Computed binding of a helical minibinder to the septation protein SpoVG

The binder covers a mostly polar surface of the septation protein SpoVG from unclassified Bacillota, built from strands, the loops beside them and a short stretch of helix. Lysines and acidic residues are scattered across this surface, with a few hydrophobic and aromatic side chains between them. The target sequence, which may be one domain of the protein, is followed by that of the starting binder, a minibinder of 88 residues.

Target, SpoVG: MELKLKSFTKVEKREDSKLRGYASVTIDDCFAVESIRLLEGVKGLYLGFPSREYVNKEGETVHKDTCHPVNPETRKQFEDLIFAEYNKSE

Starting binder: GKRELIMEMLGYIKEVRNLMKKHGIDDEKLFRRLLNAFRIVLEGEPSSLVSSFYEFFDDLASKYPQIKDEVDAIEDEFMDVLYKLMGQ

Predicted complex (target, then binder):
Amino acid sequence: MELKLKSFTKVEKREDSKLRGYASVTIDDCFAVESIRLLEGVKGLYLGFPSREYVNKEGETVHKDTCHPVNPETRKQFEDLIFAEYNKSE
Amino acid sequence: GKRELIMEMLGYIKEVRNLMKKHGIDDEKLFRRLLNAFRIVLEGEPSSLVSSFYEFFDDLASKYPQIKDEVDAIEDEFMDVLYKLMGQ
Repeated sequence: MELKLKSFTKVEKREDSKLRGYASVTIDDCFAVESIRLLEGVKGLYLGFPSREYVNKEGETVHKDTCHPVNPETRKQFEDLIFAEYNKSE
Repeated sequence: GKRELIMEMLGYIKEVRNLMKKHGIDDEKLFRRLLNAFRIVLEGEPSSLVSSFYEFFDDLASKYPQIKDEVDAIEDEFMDVLYKLMGQ
């Protein structure tokens, strides 16, 4: 499986926001995942994949990824690609 | 198997609750986010919650920096178990 960075849009760093950018990635030159968030937490960088909200039976909002890696190896490939791009611009 | 990994995750969730209680942290709204995400794991979709769990642990550690080191340690173990569950 071959991942390529389609685009990366850096977001201005703000003290009240973890958001650092948006990435779009192509898989095998035939599938695109858009709007992957790059986030910086107190422990380091992590990714927020495309997600949807739904309301559970208790009336609470739950966020669930709709397009995401299903195993650690694939998740690491996305991370390596996107983190490397962000780190170039820092 | 899956049941044992789920019970390990429950154990770490209990550790989070005990840690918060030990330090006088009464943040039920934040803790309920962890429980709501875990419910989806019980529904058989653990991989869809990885980002949500990272965000929870980051929010907990950033909001209560006095417990950051302990939160990070629990996160490491919890996420290791979650990844094992995803491989089942």

Every structure and every binding outcome described here is computed; none has been measured in a laboratory.

In the starting model, helix 3 of the binder lies at the center of the interface. Its D58 and D59 pair with the target's K18, while S51 and S52 hydrogen-bond to the target's strands. Helix 2 brings R32 to the target's E60 and R39 to its E58, and E45, in the loop that follows, pairs with K64. On helix 4, D72, E75 and D76 gather around the target's K43, and Y83 and M86 cover the stretch around N71 and P72. Each candidate below is compared with the best design so far, called the parent.

The first candidate carries the mutation E55T. E55 sits on helix 3 of the binder, loosely placed near the target's K18 and Y46. For E55T, the model expects binding to fall, so the parent is kept. T55 hydrogen-bonds to Y46, but the mutation removes a negative charge from the neighborhood of K18, which may cost more than the new bond returns. The salt bridge between the binder's E75 and the target's K43 is also absent from this model.

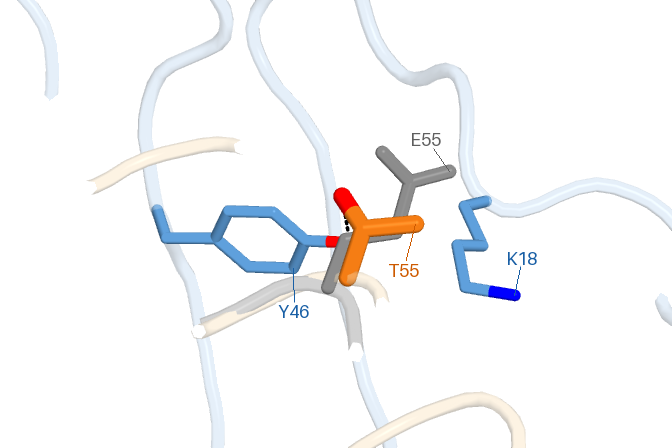
Close-up of E55T, with the old side chain in gray, the new one in orange and the target's K18 and Y46 in blue. In every panel, a dashed line is a polar contact in that particular model; some don't hold up in repeat predictions, and the text doesn't count them.

The next candidate combines R32F, E55I, K68L and E75D. In the parent, R32 forms a salt bridge with the target's E60, E55 lies near K18 and Y46, K68 packs against V42, and E75 pairs with K43. By the model's reckoning, the combined variant is a weaker binder than the parent, which stays in place. I55 now packs against Y46, L68 still covers V42 and D75 still pairs with K43, but F32 has only slight contact with E60. Losing the charge pair at E60 is a plausible contributor, though the four mutations cannot be separated.

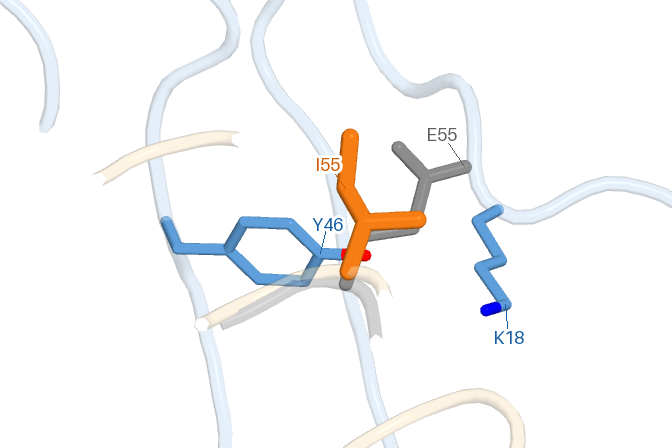
Close-up of E55I beside the target's K18 and Y46.

The mutation E75K reverses a charge on helix 4, where E75 forms a salt bridge with the target's K43. The E75K variant's engagement with the target likely fades sharply, and the parent is retained. K75 keeps only marginal contact with K43. Two positive charges now face each other where opposite charges met, and their repulsion probably accounts for much of the loss.

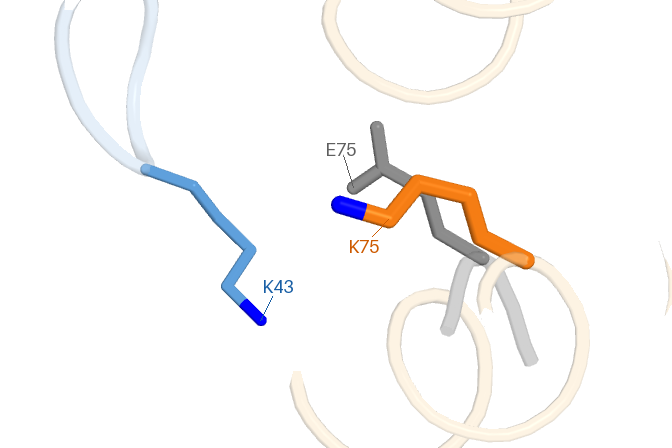
Close-up of E75K beside the target's K43.

Y83K changes a residue near the end of helix 4, where Y83 packs against the target's P72 and R75. In the predictions, the binder bearing Y83K outperforms the parent and replaces it. K83 still packs against P72 but no longer against R75, so the contacts at this position do not explain the gain. Elsewhere, E55 now forms a salt bridge with K18 and a hydrogen bond with Y46, and the backbone of the binder's S47 hydrogen-bonds to R75. These additions may contribute.

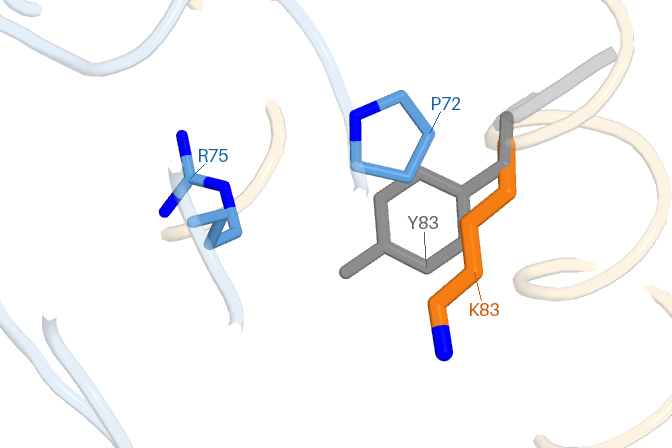
Close-up of Y83K beside the target's P72 and R75.

The mutation E45L falls in the loop between helices 2 and 3, where E45 packs against the target's K64 and forms a salt bridge with it. With E45L applied, binding to the target is presumably reduced, and the parent stands. L45 turns to H68 instead. Leucine offers a hydrophobic surface but cannot answer the charge of K64, which is the likely reason for the loss.

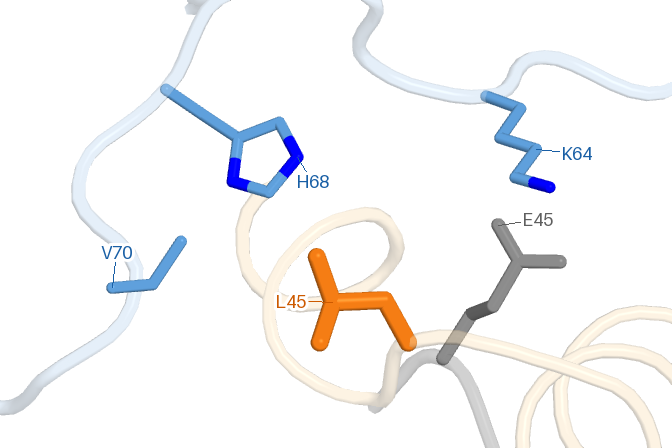
Close-up of E45L beside the target's K64, H68 and V70.

Another candidate combines E55R, A61R, E75D and M86F. In the current parent, E55 pairs with K18 and hydrogen-bonds to Y46, A61 lies near V42, E75 packs against K43, and M86 packs against N71 and P72. Next to the parent, this variant is predicted to bind the target far worse, and it is not carried forward. F86 extends its packing to V70, and D75 forms a salt bridge with K43. R55, however, has lost the pairing with K18, and R61 lies close to K43, a like charge. Added positive charge beside the target's lysines is a reasonable suspect, although the mutations were not tested apart.

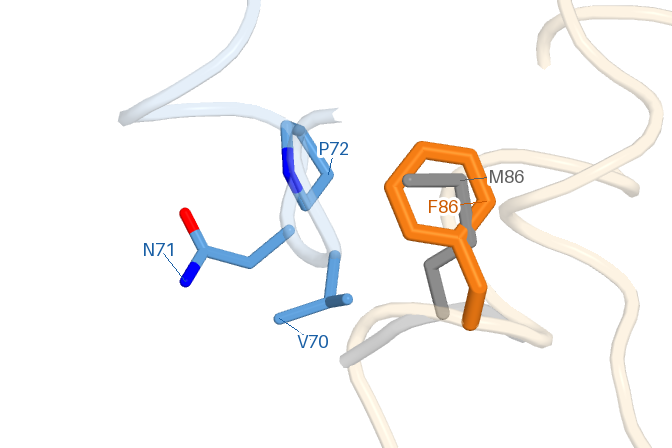
Close-up of M86F beside the target's V70, N71 and P72.

R32K exchanges one positively charged residue for another on helix 2, where R32 packs against the target's E60 and forms a salt bridge with it. For R32K, the model expects binding to hold at about the same level, and the parent is kept. K32 pairs with both E58 and E60, while the binder's R39 loses its own salt bridge with E58. Since the positive charge is preserved, a near-even result is unsurprising.

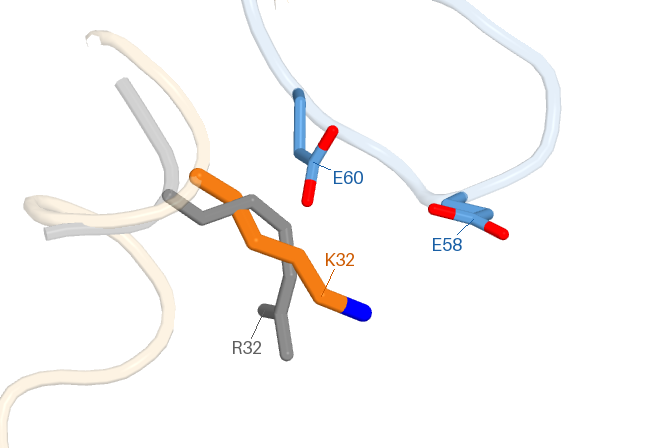
Close-up of R32K beside the target's E58 and E60.

The mutation L49Q lies on helix 3, where L49 makes only slight contact with the target's H63 and K64. By the model's reckoning, the L49Q variant is a stronger binder than the parent and takes its place. The side chain of Q49 hydrogen-bonds to the backbone of H63, a bond that leucine cannot make. The binder's S52 gives up its own hydrogen bond to that backbone, and S48 no longer packs against K64. The polar side chain probably suits this exposed strand better, even with those losses.

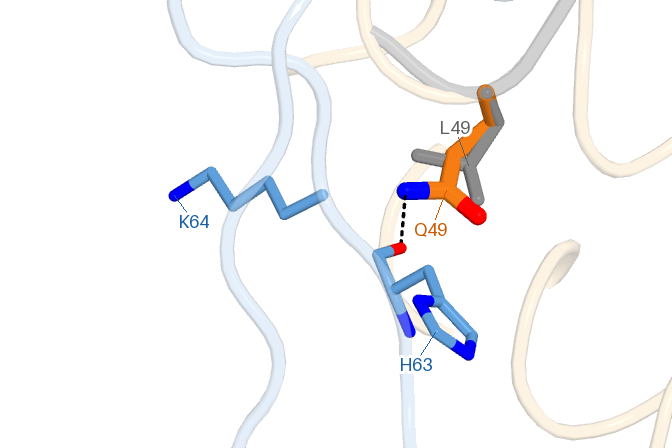
Close-up of L49Q beside the target's H63 and K64.

S52Y places a large aromatic side chain on helix 3, where S52 now has only slight contact with the target's H63. The S52Y variant's engagement with the target likely remains steady, and the parent is retained. Y52 packs against H63 and hydrogen-bonds to the target's S51 and D65. Meanwhile, E55 loses its hydrogen bond to Y46, D58 no longer packs against K18, and M86 no longer packs against N71. The gains and losses may roughly cancel.

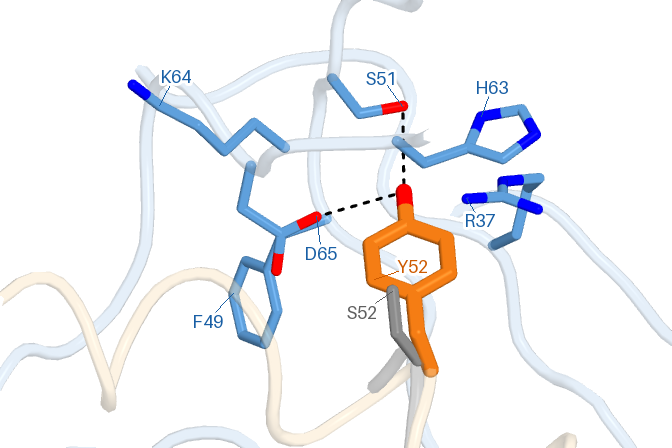
Close-up of S52Y beside the target's R37, F49, S51, H63, K64 and D65.

S48Y makes a similar change one turn earlier on the same helix. S48 bonds to the target's D65 from backbone to backbone. In the predictions, the binder bearing S48Y underperforms the parent, which remains. The backbone bond survives, and Y48 adds packing against K64 and H68. But E45 no longer packs against K64, and the backbone of S47 loses its hydrogen bond to R75. The bulk of tyrosine probably disturbs these neighbors.

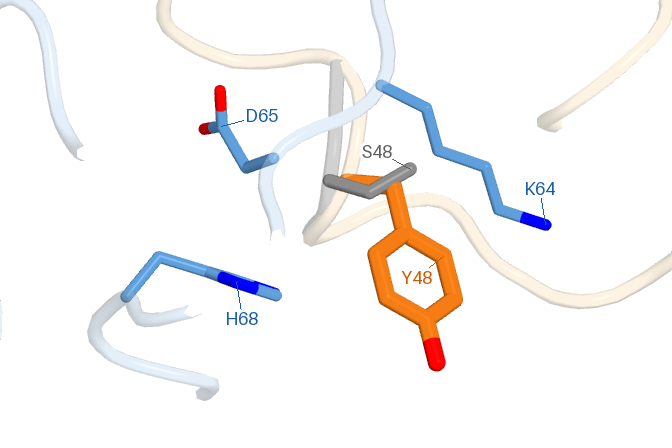
Close-up of S48Y beside the target's K64, D65 and H68.

D58E lengthens an acidic side chain on helix 3. D58 packs against the target's K18 and G41, forms a salt bridge with K18 and hydrogen-bonds to the backbone of V42. With D58E applied, binding to the target is presumably much reduced, and the parent stays. E58 retains the bond to the V42 backbone and packs against K18, G41 and V42, but its salt bridge with K18 is gone. The longer side chain apparently cannot keep the full set of contacts that aspartate makes.

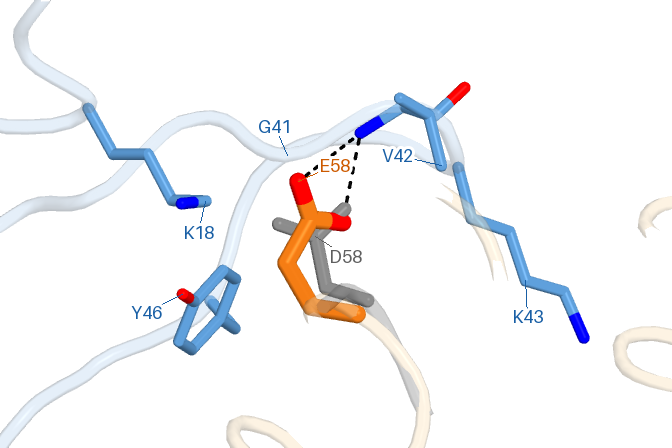
Close-up of D58E beside the target's K18, G41, V42, K43 and Y46.

D72K reverses a charge on helix 4, where D72 packs against the target's K43. Next to the parent, the D72K variant is predicted to bind the target far worse, and it is set aside. K72 packs against both V42 and K43, so contact is not lacking. The likelier problem is a positive charge placed beside K43. The salt bridges from E75 to K43 and from E55 to K18 also disappear.

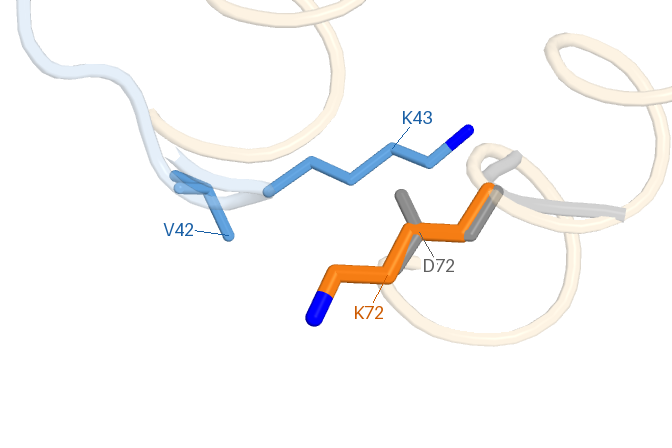
Close-up of D72K beside the target's V42 and K43.

The next candidate joins I40V, Q49Y, S51V and M86L. In the parent, I40 lies near the target's Y54, V62 and H63, Q49 hydrogen-bonds to the backbone of H63, S51 does the same to the backbone of L47, and M86 packs against N71 and P72. For this combination, the model expects binding to fall steeply, and the parent is kept. Y49 gains packing against V62, H63 and K64, and V51 packs against Y46. Both mutated helix 3 residues give up their bonds to the strand backbone, and R32 loses its salt bridge with E60. Those polar losses may outweigh the added packing, but no single mutation can be blamed.

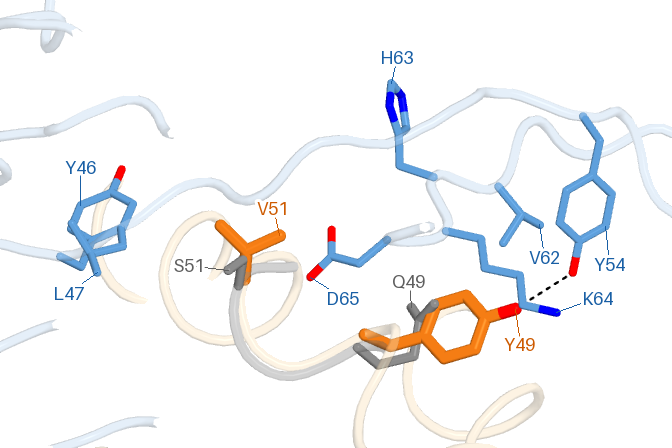
Close-up of S51V and Q49Y beside the target's Y46, L47, Y54, V62, H63, K64 and D65.

E55M returns to the position on helix 3 where E55 now holds a salt bridge with the target's K18 and a hydrogen bond to Y46. By the model's reckoning, the E55M variant is a weaker binder than the parent, which is retained. M55 lies loosely among K18, R37, L39 and Y46. It is uncharged and cannot replace the pairing with K18, the probable cause of the loss.

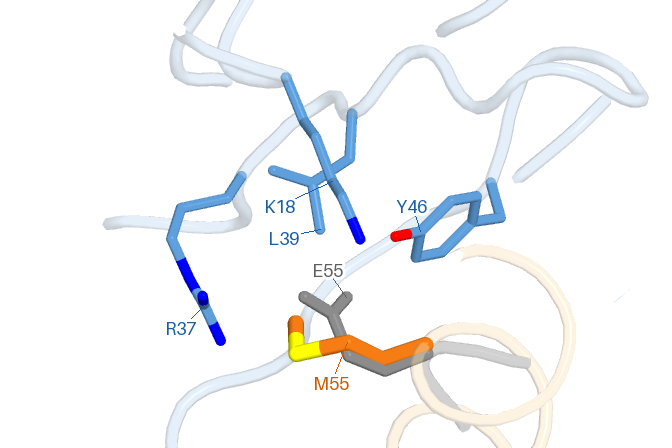
Close-up of E55M beside the target's K18, R37, L39 and Y46.

Another combination, all on helix 3, brings together S51T, E55Q, D58E and D59E. S51 hydrogen-bonds to the backbone of the target's L47, E55, D58 and D59 all pair with K18, and D58 also bonds to the backbone of V42. This variant's engagement with the target likely fades sharply, and the parent stands. T51 keeps its bond to L47, and E58 keeps its salt bridge with K18 but exchanges the V42 bond for one to Y46. Q55 and E59 no longer pair with K18. Weaker charge pairing around that lysine is the likely common thread, with the individual shares unknown.

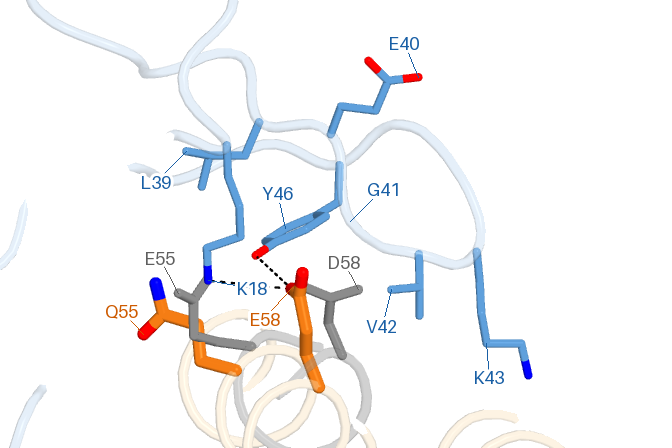
Close-up of D58E and E55Q beside the target's K18, L39, E40, G41, V42, K43 and Y46.

The next candidate carries S47E, V50M, Q66K and K83Y. S47 packs against the target's V70 and its backbone bonds to R75, V50 packs against R75, Q66 has no steady contact, and K83 packs against P72. In the predictions, the binder bearing these mutations underperforms the parent by a wide margin, and the parent remains. Y83 packs broadly against V70, N71 and P72, but E47 shifts to H68 and loses the backbone bond to R75, while M50 hardly meets R75. Lost contact around R75 may matter, although the mutations remain entangled.

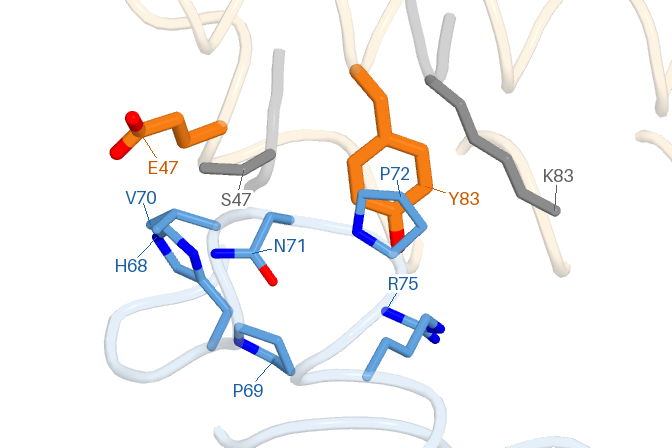
Close-up of S47E and K83Y beside the target's H68, P69, V70, N71, P72 and R75.

The last candidate combines R39E, S52Y, S62V and D72L. In the parent, R39 forms a salt bridge with the target's E58, S52 lies near H63, S62 lies near V42, and D72 packs against K43. With these mutations applied, binding to the target is presumably enhanced, and the variant becomes the new parent. E39 has no steady contact. Y52 packs against H63 and bonds to the target's S51 and D65, V62 changes little, and L72 packs against both V42 and K43. E55 loses its direct contacts with K18 and Y46. The new packing by Y52 and L72 may help, but the combination does not show which mutation matters.

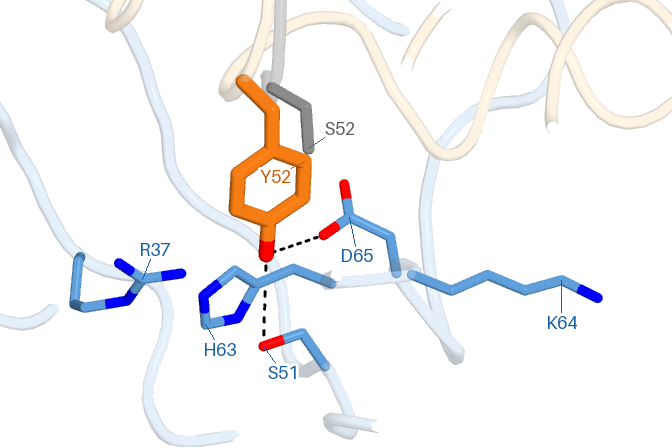
Close-up of S52Y beside the target's R37, S51, H63, K64 and D65.

This last variant is the best design overall, and its binding is predicted to be far better than that of the starting binder. It differs from the start by R39E, L49Q, S52Y, S62V, D72L and Y83K.

Final binder: GKRELIMEMLGYIKEVRNLMKKHGIDDEKLFRRLLNAFEIVLEGEPSSQVSYFYEFFDDLAVKYPQIKDEVLAIEDEFMDVLKKLMGQ

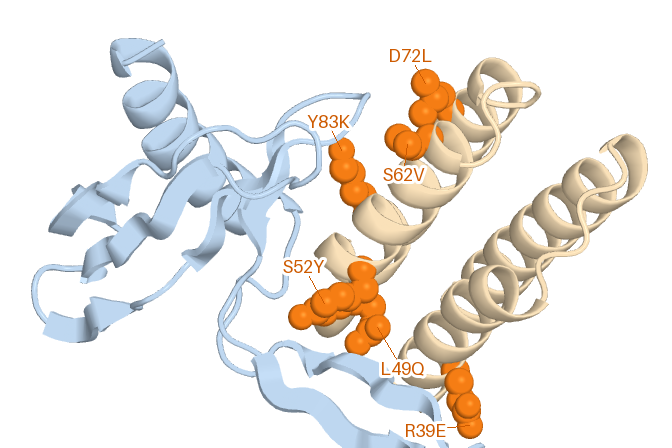
The whole final complex, with the target in pale blue, the binder in pale orange and the side chains that differ from the start shown as orange spheres.

Taken together, the predictions favor a binder that answers the target's charges and keeps its polar bonds to the strands. Around K18, they favor aspartate at position 58, since glutamate loses heavily alone and also appears in a losing combination. D59 supports the same lysine. Glutamate is the best residue tried at position 55, although the final design keeps it without direct contact. Near K43, positions 72 and 75 should not carry lysine. An acid suits position 75, while position 72 accepts leucine within the final combination. E45 should stay opposite K64, and position 32 needs a positive charge facing E60, with arginine and lysine about equal.

Along the strands, glutamine at position 49 is favored for its bond to the H63 backbone. Small S48 is preferred to tyrosine, whereas tyrosine at position 52 is neutral alone and present in the best design. S47 and V50 are best left to meet V70 and R75, though the evidence against changing them comes from one combination. At position 83, lysine against P72 is favored over tyrosine. Above all, the predictions advise against placing positive charge beside the target's lysines, and against trading an established charge pair or backbone bond for extra packing alone.